# A nanobody at the helix and strands of Csx16

Target, the CRISPR-associated protein Csx16 from Betaproteobacteria: MKTYLITRHPGAVAWFQQQGIQIDQHLPHLNAAQIAPQDKVYGSLPIHLAAQICAIGAEYWHLSLDMPPQLRGQELSATQLNTINARLERFVVTSP

Starting binder, a 122-residue nanobody: QVQLVETGGGLVQAGGSLRLSCAASGNILSVYSSGWYRQAPGKQRELVAAIYGSGNTDYADSVQGRFTISRDNAKNAVYLQMNSLTPEDTAVYFCNALIQESSNRDVLRPYWGQGTQVTVSS

Here is the predicted structure of the unmutated complex.
Amino acid sequence: MKTYLITRHPGAVAWFQQQGIQIDQHLPHLNAAQIAPQDKVYGSLPIHLAAQICAIGAEYWHLSLDMPPQLRGQELSATQLNTINARLERFVVTSP
Amino acid sequence: QVQLVETGGGLVQAGGSLRLSCAASGNILSVYSSGWYRQAPGKQRELVAAIYGSGNTDYADSVQGRFTISRDNAKNAVYLQMNSLTPEDTAVYFCNALIQESSNRDVLRPYWGQGTQVTVSS
């Protein structure tokens, strides 16, 4: 079992570091071919990649935010992410 | 809902020891990770020690060999044993934890305590 952090945002990387979660590999983009059953993927994936890793048998833990409109498109620090309810939510994504 | 409460702070002479405790209460299924941070006046909050679900630990260089983090999973408690204290250790100490709540096992949320003051006199 390996753990992956998938994000391009420095504030998200810092936020994950504050949580003390063990991360084996941090990547800006996911290649689903490297993911094995029972691996854990944290961060933000496009929906089709989340579906692919779930079909492999990996867990997807999404970095969920309650983003107010005035902050959209801005680079947020780890401290700012905490003020907008940053949390990890597990999703099971399937294709019909 | 979850609360973290720190105890054990206070005033101590340089070279002395203190033991901090952090108790988590509420709807807790598990504690994924926890740690101790500190903030001195005019400085940013910094990591002191972390303990992971695996039992592995991590320490700031400035406290390595003097401080020991430990946990009691049955009590949802985390401890920081602080030995050989110096005035530079004076700060407010905060515990934090990434917690899986029993009400929704598919959510992990960070929590922070209110902090406990540690003052080391020369």

The site spanned a target helix bearing Trp15, Gln18 and Gln19, the loop beginning at Gly20 and Ile21, and strands carrying Trp61 and Arg87 to Arg90. Residues were numbered sequentially along each chain, without an antibody scheme. All structures and binding outcomes here were computed, and none was measured.

At the start, the binder's CDR3 made backbone hydrogen bonds from Asp106 to target Arg90 and from Leu108 to target Leu88. Binder Ser33, Tyr37 and Asn96 hydrogen-bonded to the backbone of the target helix. Each variant was compared with the parent sequence, meaning the best design up to that point.

## CDR3 between helix and strand

In the presence of Asn96Ser + Val107Ile + Pro110Gln, predicted binding appeared essentially unaffected, and the parent sequence was retained. Among these CDR3 positions, Ser96 lost the hydrogen bond to the target's Gln18 backbone, while Ile107 settled against target Glu89. Gln110 traded proline's packing on target Trp15 and Gln19 for a hydrogen bond to Asn82. The binder shifted, and gains and losses may have cancelled.

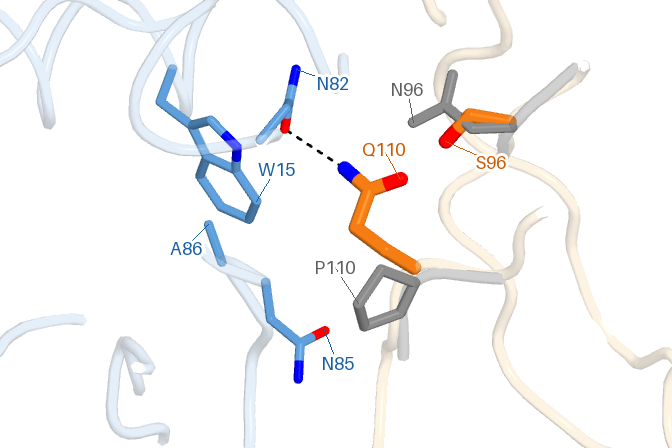
Pro110Gln and Asn96Ser with target Trp15, Asn82, Asn85 and Ala86, the old binder laid onto the new pose (old side chains gray, new ones orange, target residues blue). Here and below, any dashes link polar atoms that lie close in one sampled model; a bond that most other predictions lack is treated as absent in the text.

Leu98Ile + Val107Gly in the binder was predicted to bind far more poorly than the parent sequence. Leu98 had rested on target Ile21, while Val107 had only grazed the strands. The variant had no reliable placement. Branching nearer the backbone at 98 may have spoiled the fit, or glycine may have loosened CDR3.

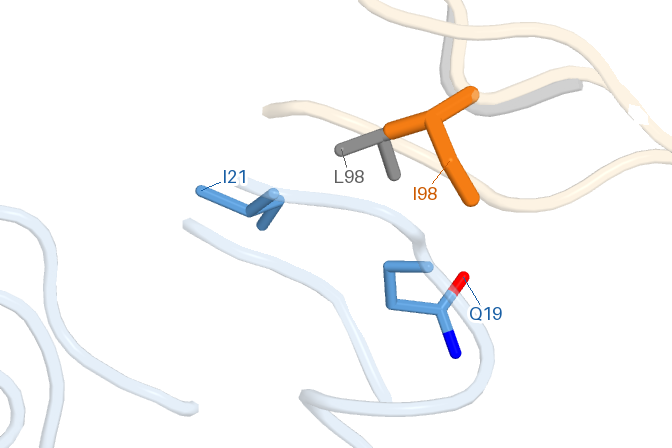
Leu98Ile with target Gln19 and Ile21, the variant laid onto the earlier design's pose.

The sequence containing Tyr32Arg + Leu98Lys + Leu108Trp bound much more loosely in the prediction, with no dependable pose. Tyr32, in CDR1, had only brushed target Lys40, Tyr42 and Trp61. The leucines had covered target Ile21, Trp61 and Leu88, a hydrophobic surface that plausibly suited neither a charge nor a bulky indole.

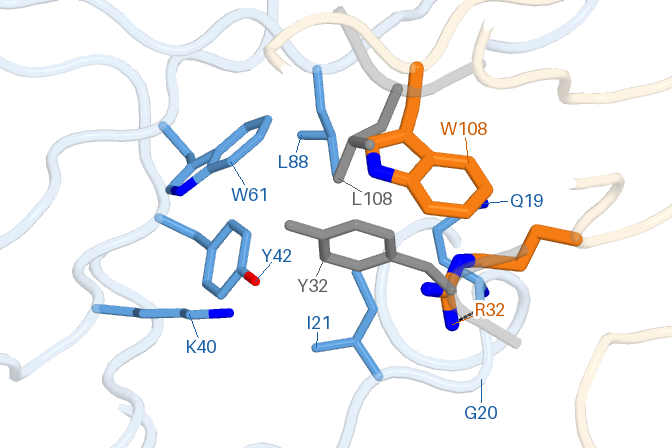
Leu108Trp and Tyr32Arg with target Ile21, Lys40, Tyr42, Trp61 and Leu88.

## CDR1 and the strand at Arg90

With Ser33Asn + Ser34Ala + Asp106Val, modelled binding appeared diminished, and the binder could not be placed with confidence. In CDR1, Ser33 had hydrogen-bonded to the target's Gln19 backbone, and Ser34 had made no lasting contact. Valine could not keep Asp106's salt bridge to target Arg90, though its share of the loss was unclear.

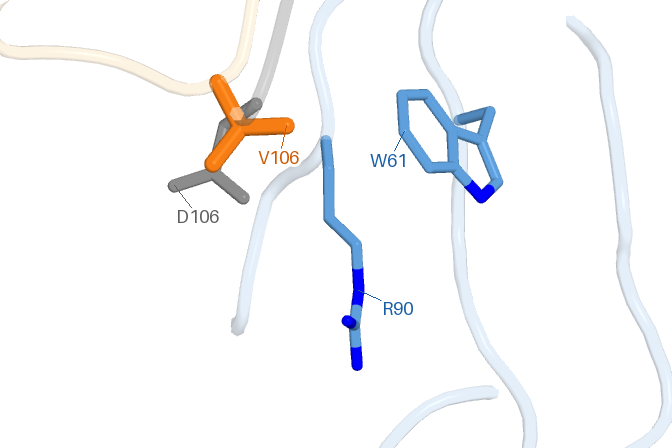
Asp106Val with target Trp61 and Arg90.

Ser33Met + Leu98Phe + Asp106Tyr gave what was likely a far poorer binder, without a trustworthy pose. It removed the hydroxyl near target Gln19 and the charge facing Arg90, and put a ring beside Ile21. All the new side chains were larger, so crowding was one possible cause.

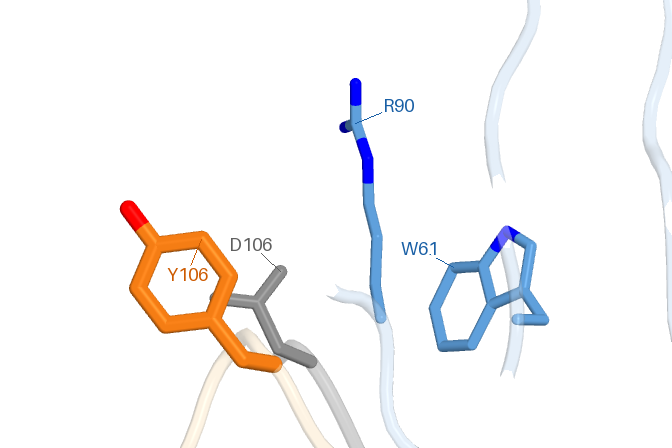
Asp106Tyr with target Trp61 and Arg90.

The sequence containing Ser33Gln + Asp106Gln + Leu108Arg was predicted to bind much more loosely and found no convincing position. Glutamine lengthened the side chain near target Gln19 and neutralized the one facing Arg90. Arg108 brought a charge to where leucine had lain against target Trp61 and Leu88, probably a poor match.

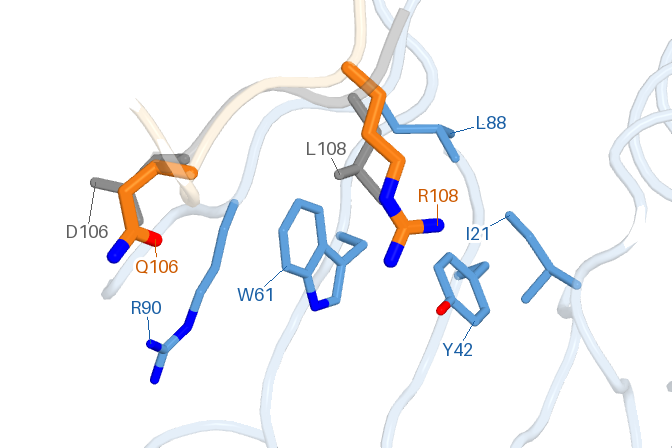
Leu108Arg and Asp106Gln with target Tyr42, Trp61, Leu88 and Arg90.

In the presence of Ser33Asn + Asp58Lys + Asp106Pro, computed binding appeared diminished. Asn33 hydrogen-bonded to the backbone of target Gly20 instead of Gln19, and position 58, in CDR2, still had no stable contact. Pro106 kept the backbone bond and packing with target Arg90 but lost the salt bridge. A new one, from binder Arg105 to target Glu89, apparently did not compensate for the changes.

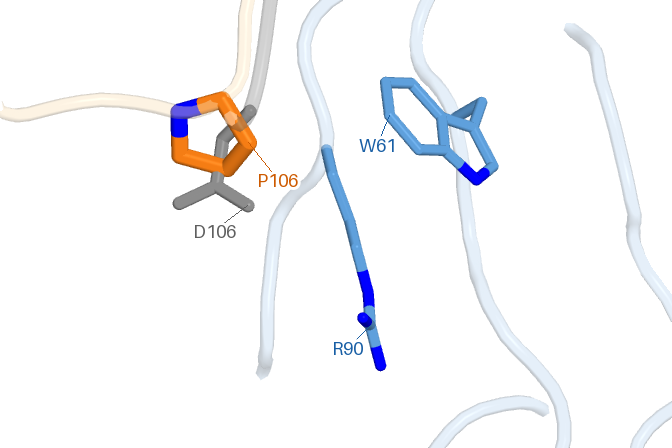
Asp106Pro with target Trp61 and Arg90.

Ser33Glu + Asp58Lys + Val107Ile made what was likely a far better binder, and it became the parent sequence. Glu33 hydrogen-bonded to the backbone of target Gln22 instead of Gln19, Ile107 lay against target Glu89, and Lys58 formed no persistent contact. Binder Asn96 moved its bond to the target's Gln19 backbone, while binder Arg109 and Trp112 gained packing on target Arg87 and Gln19, respectively. Binder Tyr37 and Tyr52 let go of target Gln18 and Gly20. Lys58 and Ile107 had each appeared before without an overall gain, which suggested a role for Glu33 or for the combination.

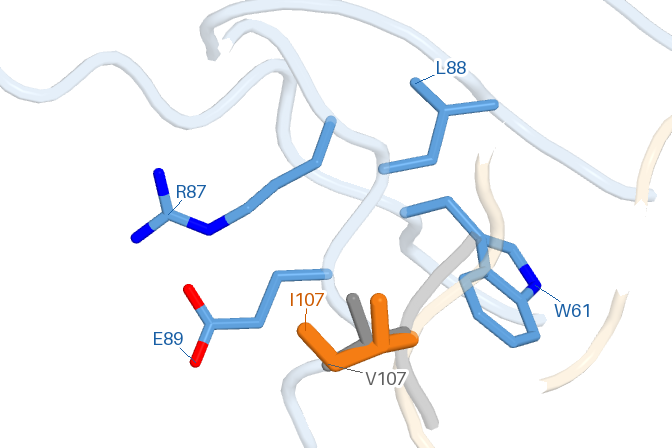
Val107Ile with target Trp61, Arg87, Leu88 and Glu89.

## The surface around Lys40 and Trp61

The sequence containing Tyr32Ala + Leu108Asp bound far more loosely in the model, with no reliable pose. In the parent sequence, Tyr32 had leaned on target Lys40 and Leu108 on target Trp61. Alanine removed the ring, and aspartate set a charge against an aromatic surface, where shedding water would probably be costly.

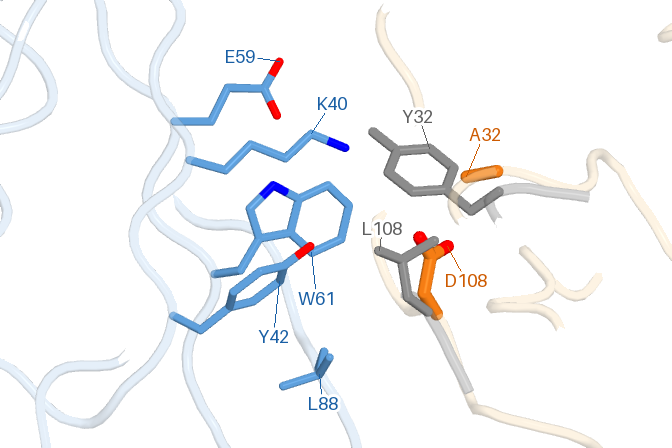
Leu108Asp and Tyr32Ala with target Lys40, Tyr42, Trp61 and Leu88.

With Tyr32Met + Asp106Leu, predicted binding appeared enhanced, and both swaps were carried forward. Met32 only skimmed target Lys40, while Leu106 kept the backbone bond and packing with target Arg90. Asp106's salt bridge had already been absent from the parent sequence, so leucine may have suited the arginine's aliphatic stem at little cost. Binder Arg45 also gained a hydrogen bond to the target's Gln18 backbone.

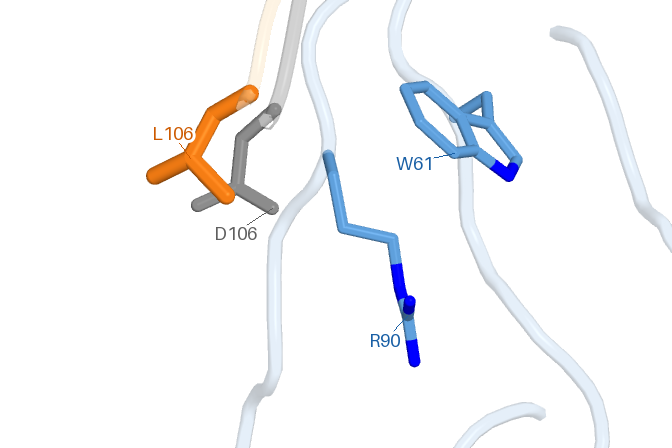
Asp106Leu with target Trp61 and Arg90.

## The Gln22 loop and neighboring contacts

Glu33Ile + Tyr52Val was predicted to be a far poorer binder than the parent sequence. Ile33 lost glutamate's hydrogen bond and packing with target Gln22, although Val52, in CDR2, still touched that residue. The binder shifted, losing contacts from its Arg45, Asn96 and Arg109 while its Leu108 gained packing on target Leu88. The polar link at 33 may have helped hold the orientation.

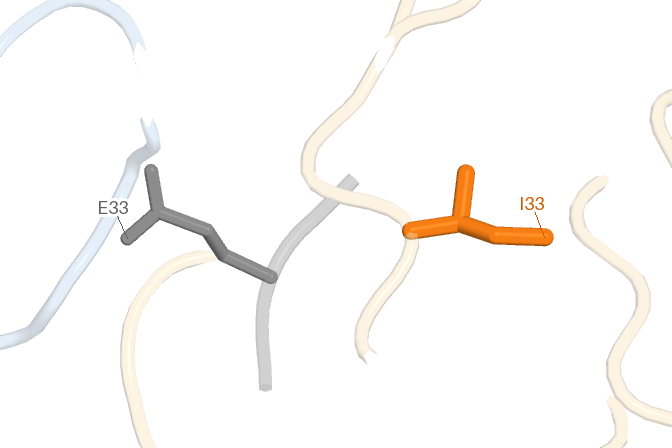
Glu33Ile, the old binder laid onto the new pose, with no target residue close enough to draw.

The sequence containing Leu108Met + Arg109Tyr + Pro110Phe was expected to bind much more loosely, and its placement was uncertain. Leu108 had covered target Trp61, and Arg109 had hydrogen-bonded to target Asn85 and lain against Arg87 despite their like charges. Pro110 had nestled among target Trp15, Gln19 and Ile21. Replacing this whole stretch may have disturbed both its fit and its shape.

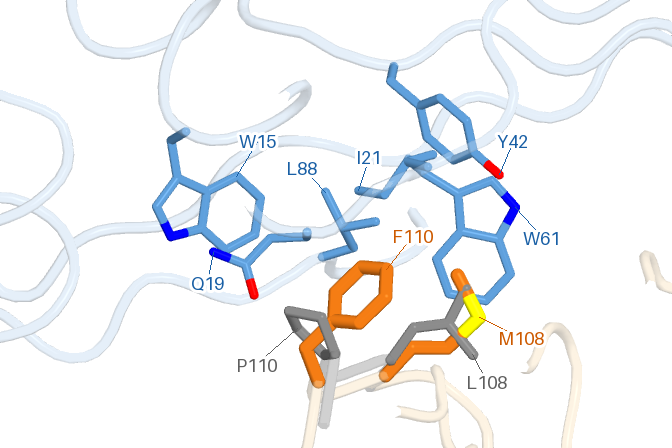
Leu108Met and Pro110Phe with target Trp15, Gln19, Ile21, Trp61 and Leu88.

In the presence of Ile28Val alone, modelled binding appeared enhanced, and the variant became the parent sequence. Neither side chain at this CDR1 position made a lasting target contact, and binder Arg45 lost its bond to target Gln18. The contacts did not explain the gain.

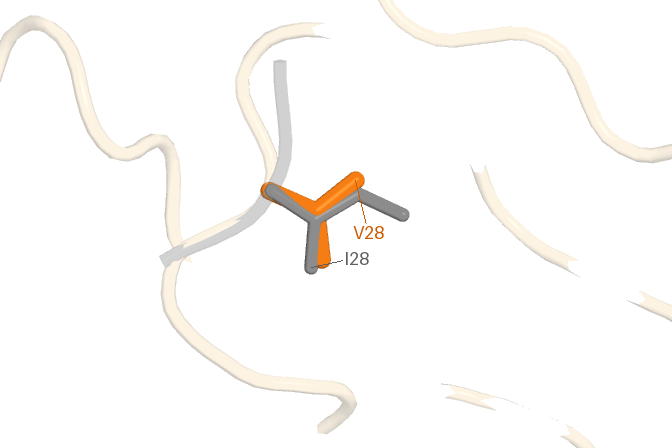
Ile28Val, with no target residue close enough to draw.

## Around Ile21 and the adjoining loop

Leu98Phe + Leu106Met + Ile107Pro yielded what was likely a much poorer binder, in a different pose. Position 98 moved from target Ile21 to Trp15 and Gln19, and position 106 moved its backbone bond and packing from target Arg90 to Leu88. Pro107 gave up isoleucine's packing on target Arg87 and Glu89. The strand pairing had slipped, perhaps because of proline's constrained backbone or phenylalanine's bulk.

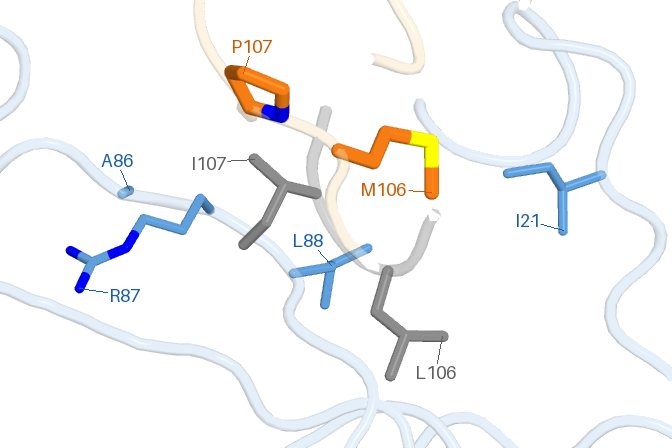
Leu106Met and Ile107Pro with target Ile21, Ala86, Arg87 and Leu88, the old binder laid onto the new pose.

The sequence containing Asn96Ser + Leu98Phe bound far more loosely in the prediction and had no credible pose. Asn96 had bonded to the target's Gln19 backbone, and Leu98 had rested on target Ile21. Ser96 had been tolerated in an earlier background, which cast more suspicion on phenylalanine.

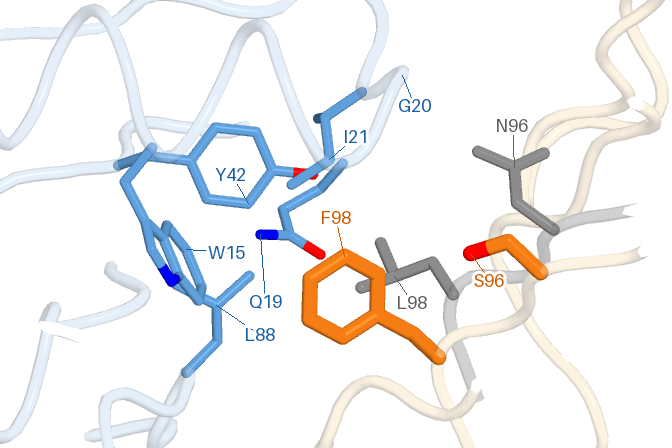
Leu98Phe and Asn96Ser with target Trp15, Gln19, Ile21 and Leu88.

With Glu33Tyr + Leu98Phe + Arg109Leu, computed binding appeared greatly diminished, and no pose was dependable. The swaps replaced the side chains that had hydrogen-bonded to target Gln22 and Asn85, and again set a ring by Ile21. Any relief of repulsion from target Arg87 was apparently outweighed.

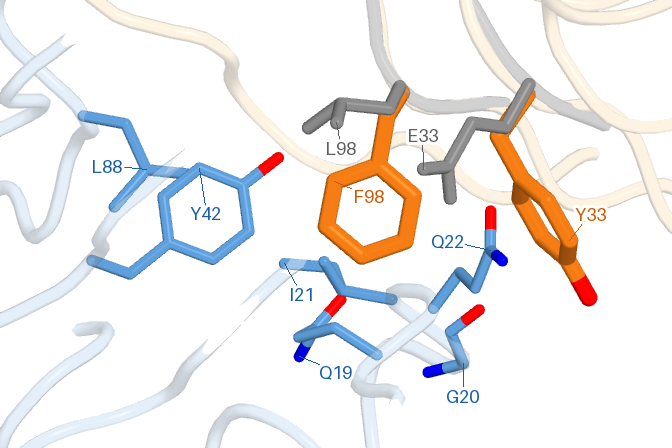
Glu33Tyr and Leu98Phe with target Gln19, Gly20, Ile21 and Gln22, the variant laid onto the earlier design's pose.

Tyr52Leu + Gly53Asp in CDR2 gave what was likely a better binder, and both swaps were kept. Leu52 preserved the packing on target Gln22, while Asp53 formed a salt bridge to target Lys40 where glycine had made no stable contact. Binder Tyr37 and Lys58 gained hydrogen bonds to target Gln22, and binder Ala50 came against it. The charge pair and the closer fit may both have contributed.

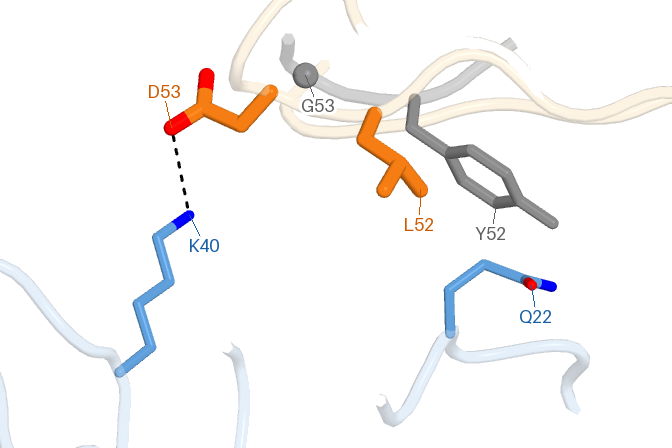
Tyr52Leu and Gly53Asp with target Gln22 and Lys40.

## What the predictions favored

The best design overall carried Ile28Val + Tyr32Met + Ser33Glu + Tyr52Leu + Gly53Asp + Asp58Lys + Asp106Leu + Val107Ile. It was predicted to bind far better than the starting nanobody, with a confidently modelled interface.

Final sequence: QVQLVETGGGLVQAGGSLRLSCAASGNVLSVMESGWYRQAPGKQRELVAAILDSGNTKYADSVQGRFTISRDNAKNAVYLQMNSLTPEDTAVYFCNALIQESSNRLILRPYWGQGTQVTVSS

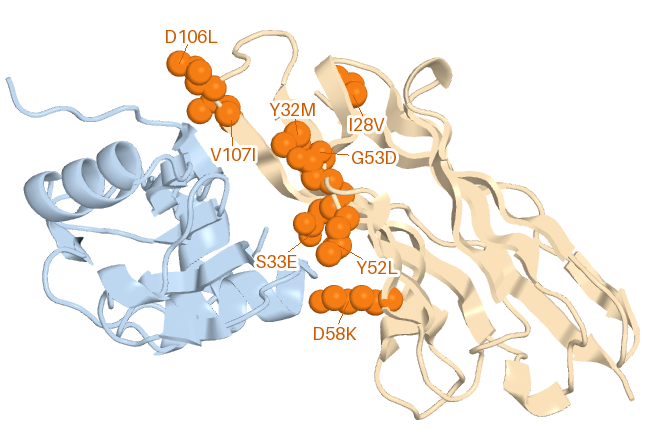
The final complex, with the target pale blue, the binder pale orange and side chains that differ from the start as orange spheres.

The predictions favored a CDR3 whose backbone paired with target Arg90 and Leu88 through positions 106 and 108, with aliphatic side chains at 106 and 107 lying along target Arg90, Arg87 and Glu89. They favored leucines at binder 98 and 108 over the target's Ile21, Leu88 and Trp61, and the compact binder Pro110 against the helix.

Elsewhere, the preferred chemistry was largely polar. Binder Glu33, Tyr37 and Lys58 hydrogen-bonded to target Gln22, with Ala50 and Leu52 alongside. Binder Asn96 and Trp112 engaged target Gln19, binder Arg109 reached target Asn85, and an acid at binder 53 paired with target Lys40.

The predictions argued against charged or aromatic residues at 98 and 108, glycine or proline at 107, and hydrophobic residues at 33. Even isoleucine at 98 and methionine at 108 appeared only in much weaker predicted binders. Because all those swaps came with others, these cautions rested on combinations rather than isolated effects.